# Designing a minibinder against an acyltransferase

The target is an acyltransferase, an enzyme that moves acyl groups between molecules. The sequence shown may be only one domain of it.

Target sequence: MLNKILLSPAIHMSGRLVEMGNKLLVDVYLSLIKARKTGFSIGDGYRINGLPIIRMGETSICQIGTNLRMNNSTKYNMVGIYKRCSIAVENGASLKIGNDCGFSGVSIYCGISITIGNNLTCGGNVSIWDTDFHPLSYLERRRYSSDAIRKKPILIGNDVFIGANSIILKGVTIGDRAIIAAGSVVTKSIPPDEIWGGNPAILLRKIQ

Starting binder, 65 residues: DDDDDDDDDSNPLIKEMRKYMNKDELLRFFEEFVAQNEDLLDLFEDDDDDYEGFMKLLKKKIDKE

Predicted structure:
Amino acid sequence: MLNKILLSPAIHMSGRLVEMGNKLLVDVYLSLIKARKTGFSIGDGYRINGLPIIRMGETSICQIGTNLRMNNSTKYNMVGIYKRCSIAVENGASLKIGNDCGFSGVSIYCGISITIGNNLTCGGNVSIWDTDFHPLSYLERRRYSSDAIRKKPILIGNDVFIGANSIILKGVTIGDRAIIAAGSVVTKSIPPDEIWGGNPAILLRKIQ
Amino acid sequence: DDDDDDDDDSNPLIKEMRKYMNKDELLRFFEEFVAQNEDLLDLFEDDDDDYEGFMKLLKKKIDKE
Repeated sequence: MLNKILLSPAIHMSGRLVEMGNKLLVDVYLSLIKARKTGFSIGDGYRINGLPIIRMGETSICQIGTNLRMNNSTKYNMVGIYKRCSIAVENGASLKIGNDCGFSGVSIYCGISITIGNNLTCGGNVSIWDTDFHPLSYLERRRYSSDAIRKKPILIGNDVFIGANSIILKGVTIGDRAIIAAGSVVTKSIPPDEIWGGNPAILLRKIQ
Repeated sequence: DDDDDDDDDSNPLIKEMRKYMNKDELLRFFEEFVAQNEDLLDLFEDDDDDYEGFMKLLKKKIDKE
């Protein structure tokens, strides 16, 4: 009976019914997170297509401002994302994201502290990681030693653009209005009003 | 007067979908939608209580309408 109902002309899955269903699922999902994780908050006006992966511990902080735009669907994103967005915040760690930010298939792993200002735009499949995940020493890796894992805060300013498929590594500060070219690996801090690119990312030019 | 629709906090998306499905059918529609999308099920792999909580909240919103 349910399959008949789903296939009938009256309930055939139009694009509008799919959009309404998506919005309802997003609202319920975020409500569940808010109820279960006291450190989670998100401002009004979000427009989220598909559901992001959100993983938090009991003492994690994840605060997101207003008007978040997020694309988690490979079907409807013409940038060519290959995964939904993921946000992971370890216990004791703090992720703070300002207003009017936009993410498509972005992975944020916060092991200690990531602060993002307002109006960040990420191209598809950007990664932002404040941790090495594993020790540099092979002996410590053999021992699964978490104490040897290096973590350093990331700070991203306002009005930054990060090109698709770029990686922002631990300890980086990105100044206001900076632009990171697609496919870059950012290992060093970037001053305001500059365009950087490559692996490792280097100054390409200053914005005038 | 007087049914005052102005104080309606109900979800307009559920109201529109209820034109085509009763409450049980709508809940099962979302259950199938979640189950058919393996990527969505990954959201709940670490905590079965989160899936049950999600579906409970969804059912509560549908029942409210």

The site lies along a helical stretch of the target from M13 to R36, rich in hydrophobic residues, and extends to loop residues L51, P52 and R84 and strand residues I53 and R55.

Every structure and every effect on binding described here is predicted by computation, not measured. Each round mutates the current lead, the best design so far, and is compared with it. The first lead is the starting binder, which the calculation cannot place reliably on the target.

## Round 1: D2->E, F29->Y, F30->L, D50->L

Together, D2->E, F29->Y, F30->L and D50->L are computed to be strongly favorable. A defined complex emerges. On binder helix 2, Y29 rests against target L17 and hydrogen-bonds to the backbone of L17 and V18, while L30 meets target L24. On helix 4, L50 lies against the target's Y29. Loop residue E2 makes no lasting contact.

The added hydroxyl and the swap of a charge for leucine plausibly suit this oily surface, though no mutation can be credited alone. All four carry forward in the new lead.

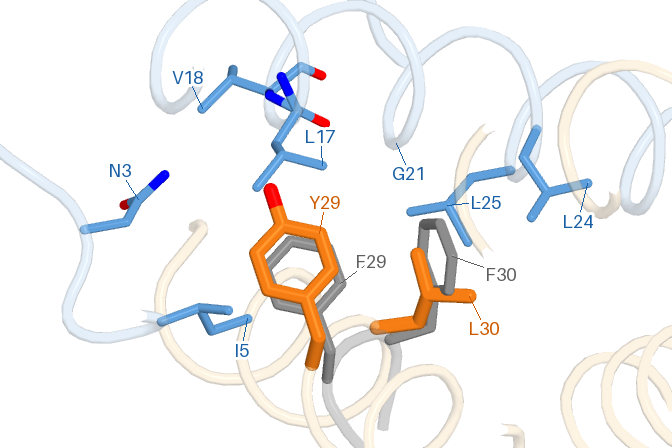
Binder F29->Y and F30->L near target L17, V18 and L24, with old side chains gray, new ones orange and target residues blue. Throughout, dashed lines are the polar contacts of just the one model drawn; only those that persist from model to model count as bonds in the text.

## Round 2: E32->Q, F54->N

The calculation strongly disfavors E32->Q with F54->N, and the binder loses its defined placement. E32 on helix 2 has no stable contact to give up, but F54 on helix 4 covers target L25, V28 and Y29. A small polar amide facing that hydrophobic patch is the likelier problem.

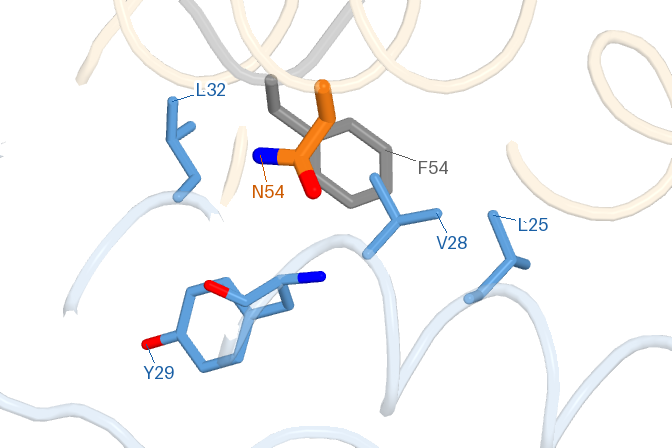
Binder F54->N beside target L25, V28, Y29 and L32.

## Round 3: E2->N, Y29->A, L50->F, F54->Y

The set E2->N, Y29->A, L50->F and F54->Y is computed to be highly unfavorable. The binder shifts. Alanine gives up the tyrosine's hydrogen bonds and packing, and binder L30 and F33 also lose contacts. Position 2 stays disengaged.

F50 now reaches target L32 and R36, and Y54 hydrogen-bonds to the target's L25 backbone, but these gains apparently cannot offset the weakened grip of helix 2.

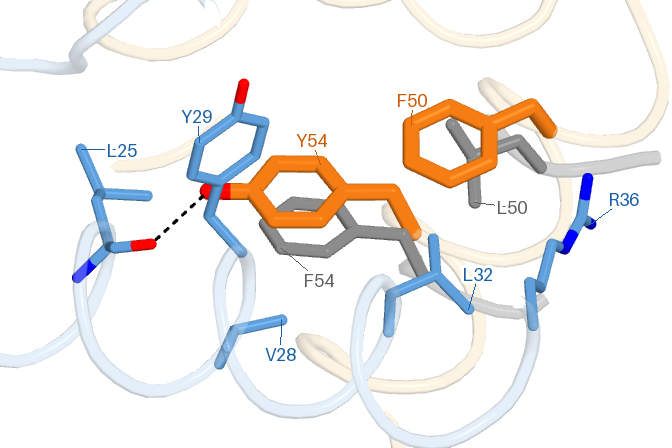
Binder F54->Y and L50->F near target L25, V28, Y29, L32 and R36, with the old binder laid onto the new pose.

## Round 4: Y29->V, L57->S

Y29->V with L57->S is heavily disfavored by the calculation, leaving no reliable complex. Valine lacks the tyrosine's reach and hydroxyl. On helix 4, serine replaces a leucine that touches target V28, S31 and L32. Either loss could be responsible.

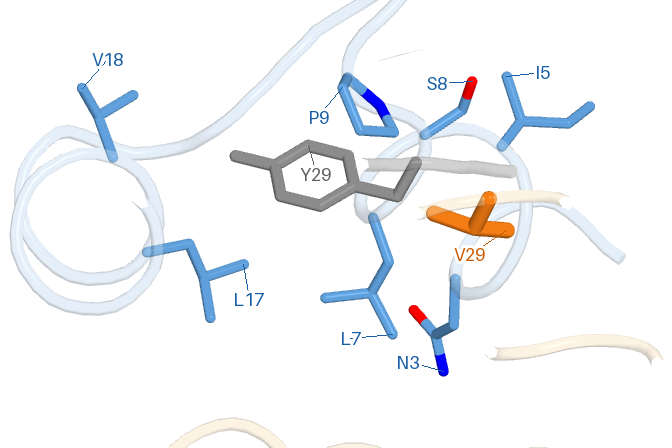
Binder Y29->V near target L17 and V18.

## Round 5: P12->K, L43->P

P12->K and L43->P are computed to be unfavorable. Position 12, on helix 1, makes no steady contact either way. On helix 3, P43 keeps the leucine's contacts with target Y29, L51, I53 and R84, adding P52 and a backbone hydrogen bond to R55.

These local contacts do not explain the decline. Proline may strain the helix, and elsewhere binder D39 loses its bond to the target's T74 backbone.

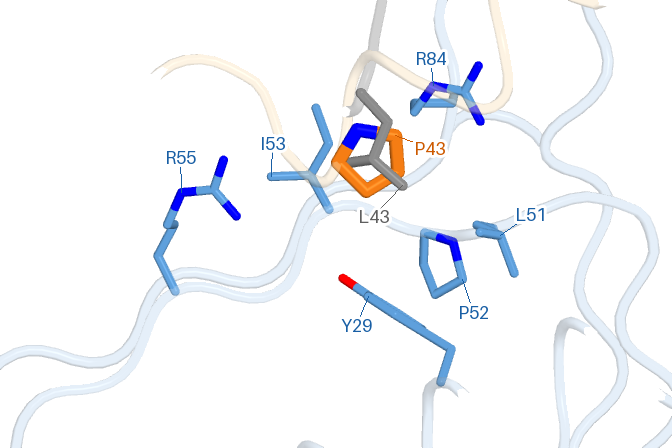
Binder L43->P among target Y29, L51, P52, I53, R55 and R84.

## Round 6: M17->Q, D39->T

For M17->Q with D39->T, the computed effect is sharply unfavorable, and the binder's position becomes uncertain. In the lead, M17 on helix 1 touches target M20, and D39 on helix 3 hydrogen-bonds to target T74 and R84. The pair makes a hydrophobic contact polar and removes a negative charge near an arginine, and either could matter.

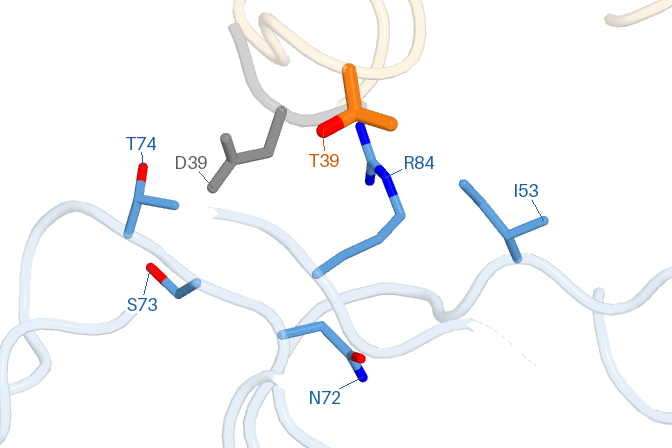
Binder D39->T near target T74 and R84, with the variant laid onto the earlier design's pose.

## Round 7: I14->H, Y29->N

I14->H plus Y29->N is strongly disfavored by the calculation. Again no dependable placement remains. Histidine puts a polar ring where helix 1's isoleucine meets target L24. Asparagine can form hydrogen bonds, but is probably too short to replace the tyrosine at target L17 and V18.

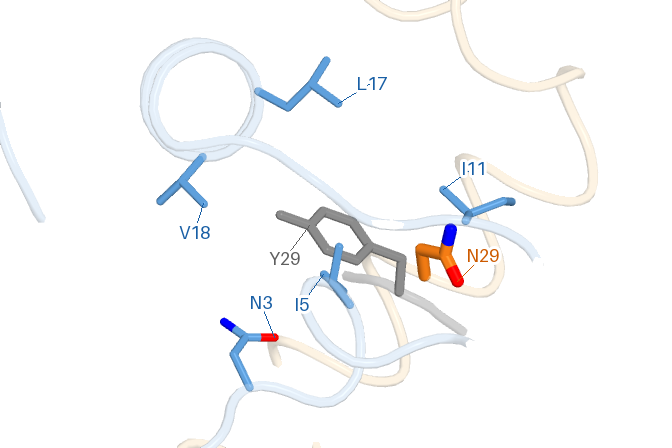
Binder Y29->N near target L17 and V18.

## Round 8: Y29->W, D39->S

The calculation disfavors Y29->W with D39->S. Tryptophan lies against target L17, V18 and G21 but forms neither of the tyrosine's backbone hydrogen bonds. S39 bonds to target R84 while letting go of T74.

The decline is milder than in rounds with small residues at binder position 29. This suggests that both ring and hydroxyl help, although accompanying mutations blur each comparison.

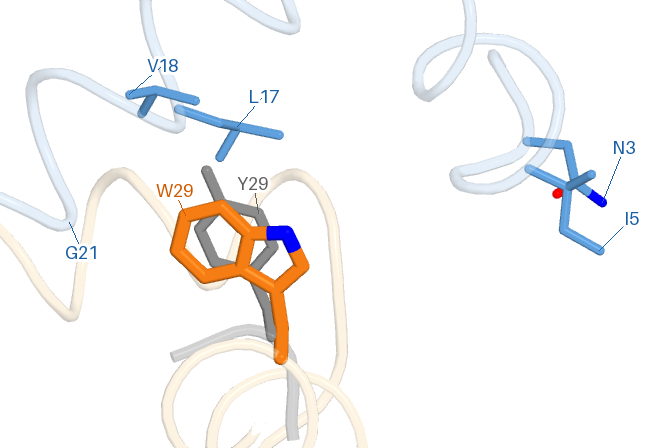
Binder Y29->W against target L17, V18 and G21.

## Round 9: E32->W, L40->Q

E32->W and L40->Q are computed to be very unfavorable. W32 finds no stable partner, just like the glutamate. On helix 3, L40 sits against target L51, whereas glutamine only grazes L51 and R84. Binder F44 also leaves L51, so a loosened hydrophobic cluster is a reasonable explanation.

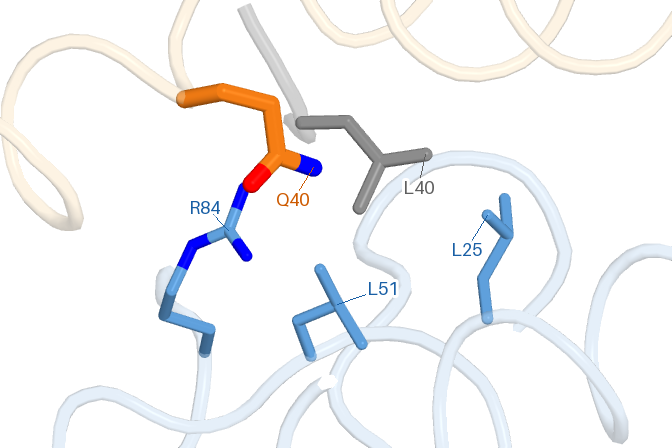
Binder L40->Q near target L51 and R84.

## Round 10: E2->W, E16->Q, L40->P, D49->L

The combination E2->W, E16->Q, L40->P and D49->L is disfavored by a wide computed margin. The binder moves, and W2 finds no lasting contact. On helix 1, neutral Q16 still touches target M20 but loses the salt bridge to R16. P40 abandons target L51, and L49 on helix 4 merely brushes target R36, where the aspartate made a backbone hydrogen bond. The cost cannot be divided among these losses.

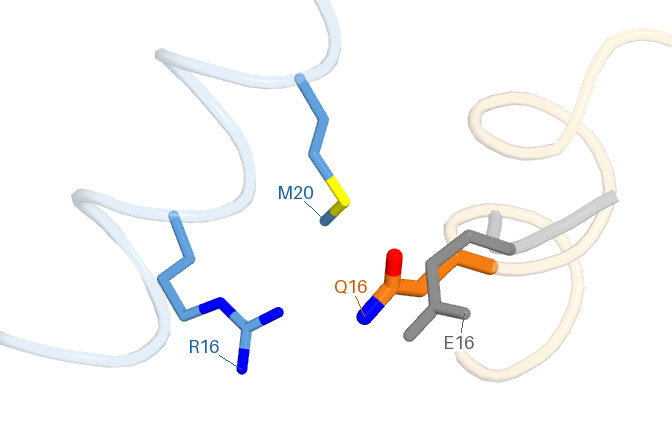
Binder E16->Q beside target R16 and M20.

## Round 11: L13->I, L57->F

L13->I with L57->F is computed to be strongly unfavorable, with no trustworthy complex left. In the lead, L13 on helix 1 meets target K23 and L24, and L57 meets target V28, S31 and L32. Both replacements are hydrophobic, so shape may be the issue: isoleucine branches nearer the backbone, and phenylalanine is bulkier.

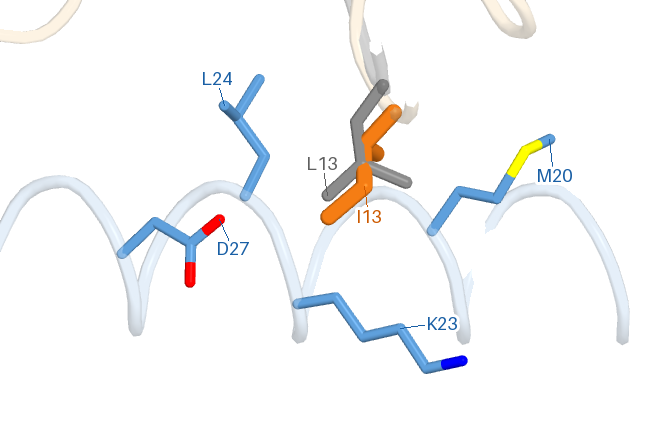
Binder L13->I near target M20, K23, L24 and D27.

## Round 12: D7->S, F33->M

The calculation strongly favors D7->S with F33->M. Loop position 7 has no steady contact before or after. On helix 2, M33 keeps the phenylalanine's contacts with target V18, G21 and N22 but drops L25.

Helix 1 engages more, with L13 reaching target M20 and M17 reaching target L17 and G21. Meanwhile, binder Y29 loses its bond to the target's L17 backbone, and D39 its bonds to T74. Flexible methionine may let the helices settle better, though a contribution from S7 cannot be excluded. Both mutations carry forward in the new lead.

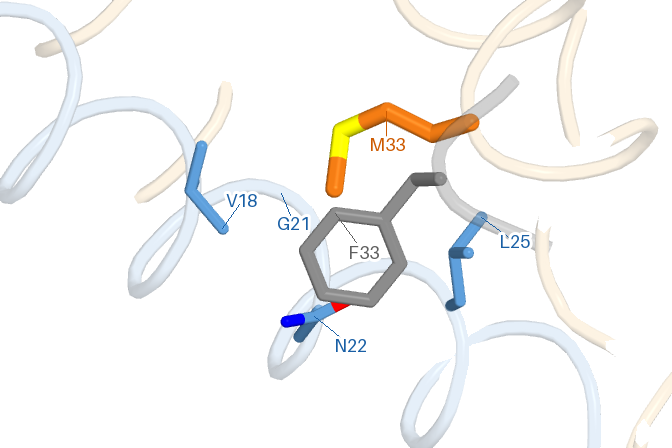
Binder F33->M beside target V18, G21, N22 and L25.

## Round 13: M17->Q, L43->Y, D47->E, D49->N

As a group, M17->Q, L43->Y, D47->E and D49->N are computed to be highly unfavorable, and the binder cannot be placed with confidence. Glutamine again replaces M17, which now touches target L17, M20 and G21. Tyrosine may crowd L43's space among target Y29, L51 and I53. Lengthening loop residue D47 could upset its salt bridge to target R36, which D49 only skims.

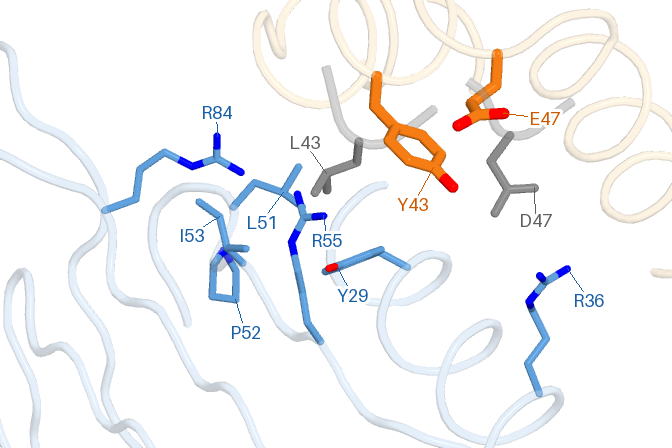
Binder L43->Y and D47->E near target Y29, R36, L51 and I53, with the variant laid onto the earlier design's pose.

## Round 14: F54->V, L57->I

F54->V with L57->I is heavily disfavored by the calculation. F54 spans target L25, V28, Y29 and L32, but valine reaches only V28. I57 keeps target L32 and trades S31 for V28. The binder shifts, and its Y29 and M33 lose their hold on target V18. Hydrophobicity alone seems insufficient on helix 4 without matching size and shape.

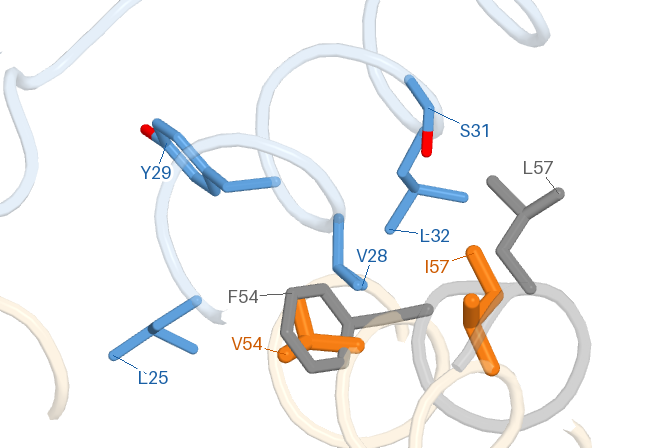
Binder F54->V and L57->I facing target L25, V28, Y29, S31 and L32.

## Round 15: L41->F, K61->R

L41->F and K61->R are computed to be roughly neutral. On helix 3, F41 just grazes target L51, where the leucine had no stable contact. On helix 4, R61 keeps the lysine's contact with target V28 and adds a hydrogen bond to S31. Binder D3 gains a salt bridge to target R36, but M33 and D39 lose contacts, perhaps cancelling the gains. The current lead stays.

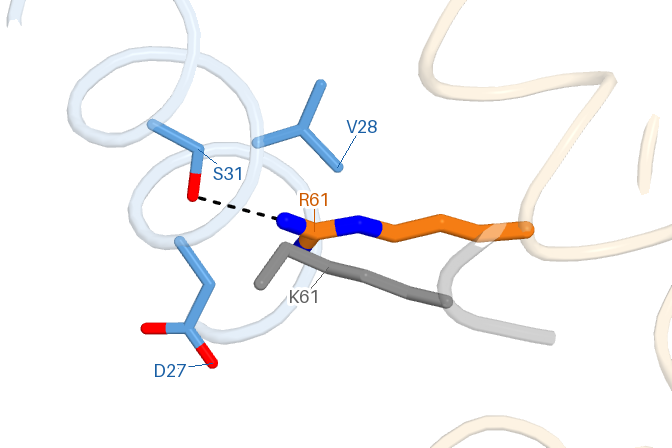
Binder K61->R near target D27, V28 and S31.

## Round 16: L41->F, D42->Q

The calculation disfavors L41->F with D42->Q. Neither helix 3 position holds a steady contact before or after, and small gains and losses elsewhere offer no clear explanation. Since F41 also appears in a neutral variant, suspicion falls tentatively on D42->Q.

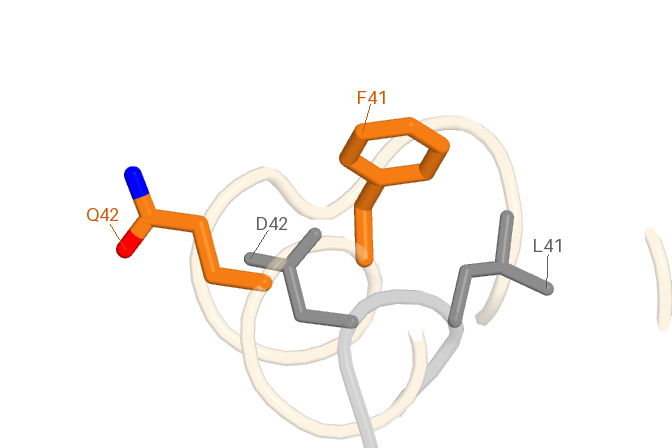
Binder D42->Q and L41->F, with no target residue close enough to be drawn.

## The resulting design

The best design comes from round 12 and is strongly favored over the start, with a confidently predicted interface. It carries D2->E, D7->S, F29->Y, F30->L, F33->M and D50->L.

Final sequence: DEDDDDSDDSNPLIKEMRKYMNKDELLRYLEEMVAQNEDLLDLFEDDDDLYEGFMKLLKKKIDKE

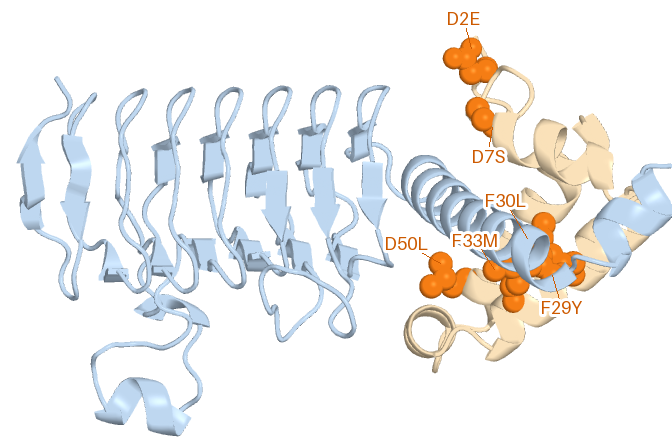
The whole final complex, with the target pale blue, the binder pale orange and side chains that differ from the start as orange spheres.

## What this target wants

The predictions favor broad hydrophobic coverage of the target's helical stretch. Binder L13, I14, M17, L30 and M33 cover the region from target L17 to L24, while L50, F54 and L57 continue from target L25 to R36. Binder L40 and L43 meet target L51. Among the residues tried, the favored designs have tyrosine at binder position 29, for packing and a backbone hydrogen bond, methionine at 33, phenylalanine at 54 and leucine at 57.

Around the edges, the modelled complex pairs acids with arginines: binder E16 with target R16, D39 with R84, and D47 with R36.

The calculations argue against polar replacements at hydrophobic contacts, small residues at binder positions 29 and 54, prolines in helix 3, and even conservative changes of shape at 13 and 57. Because every mutation is tested alongside others, these preferences remain inferences.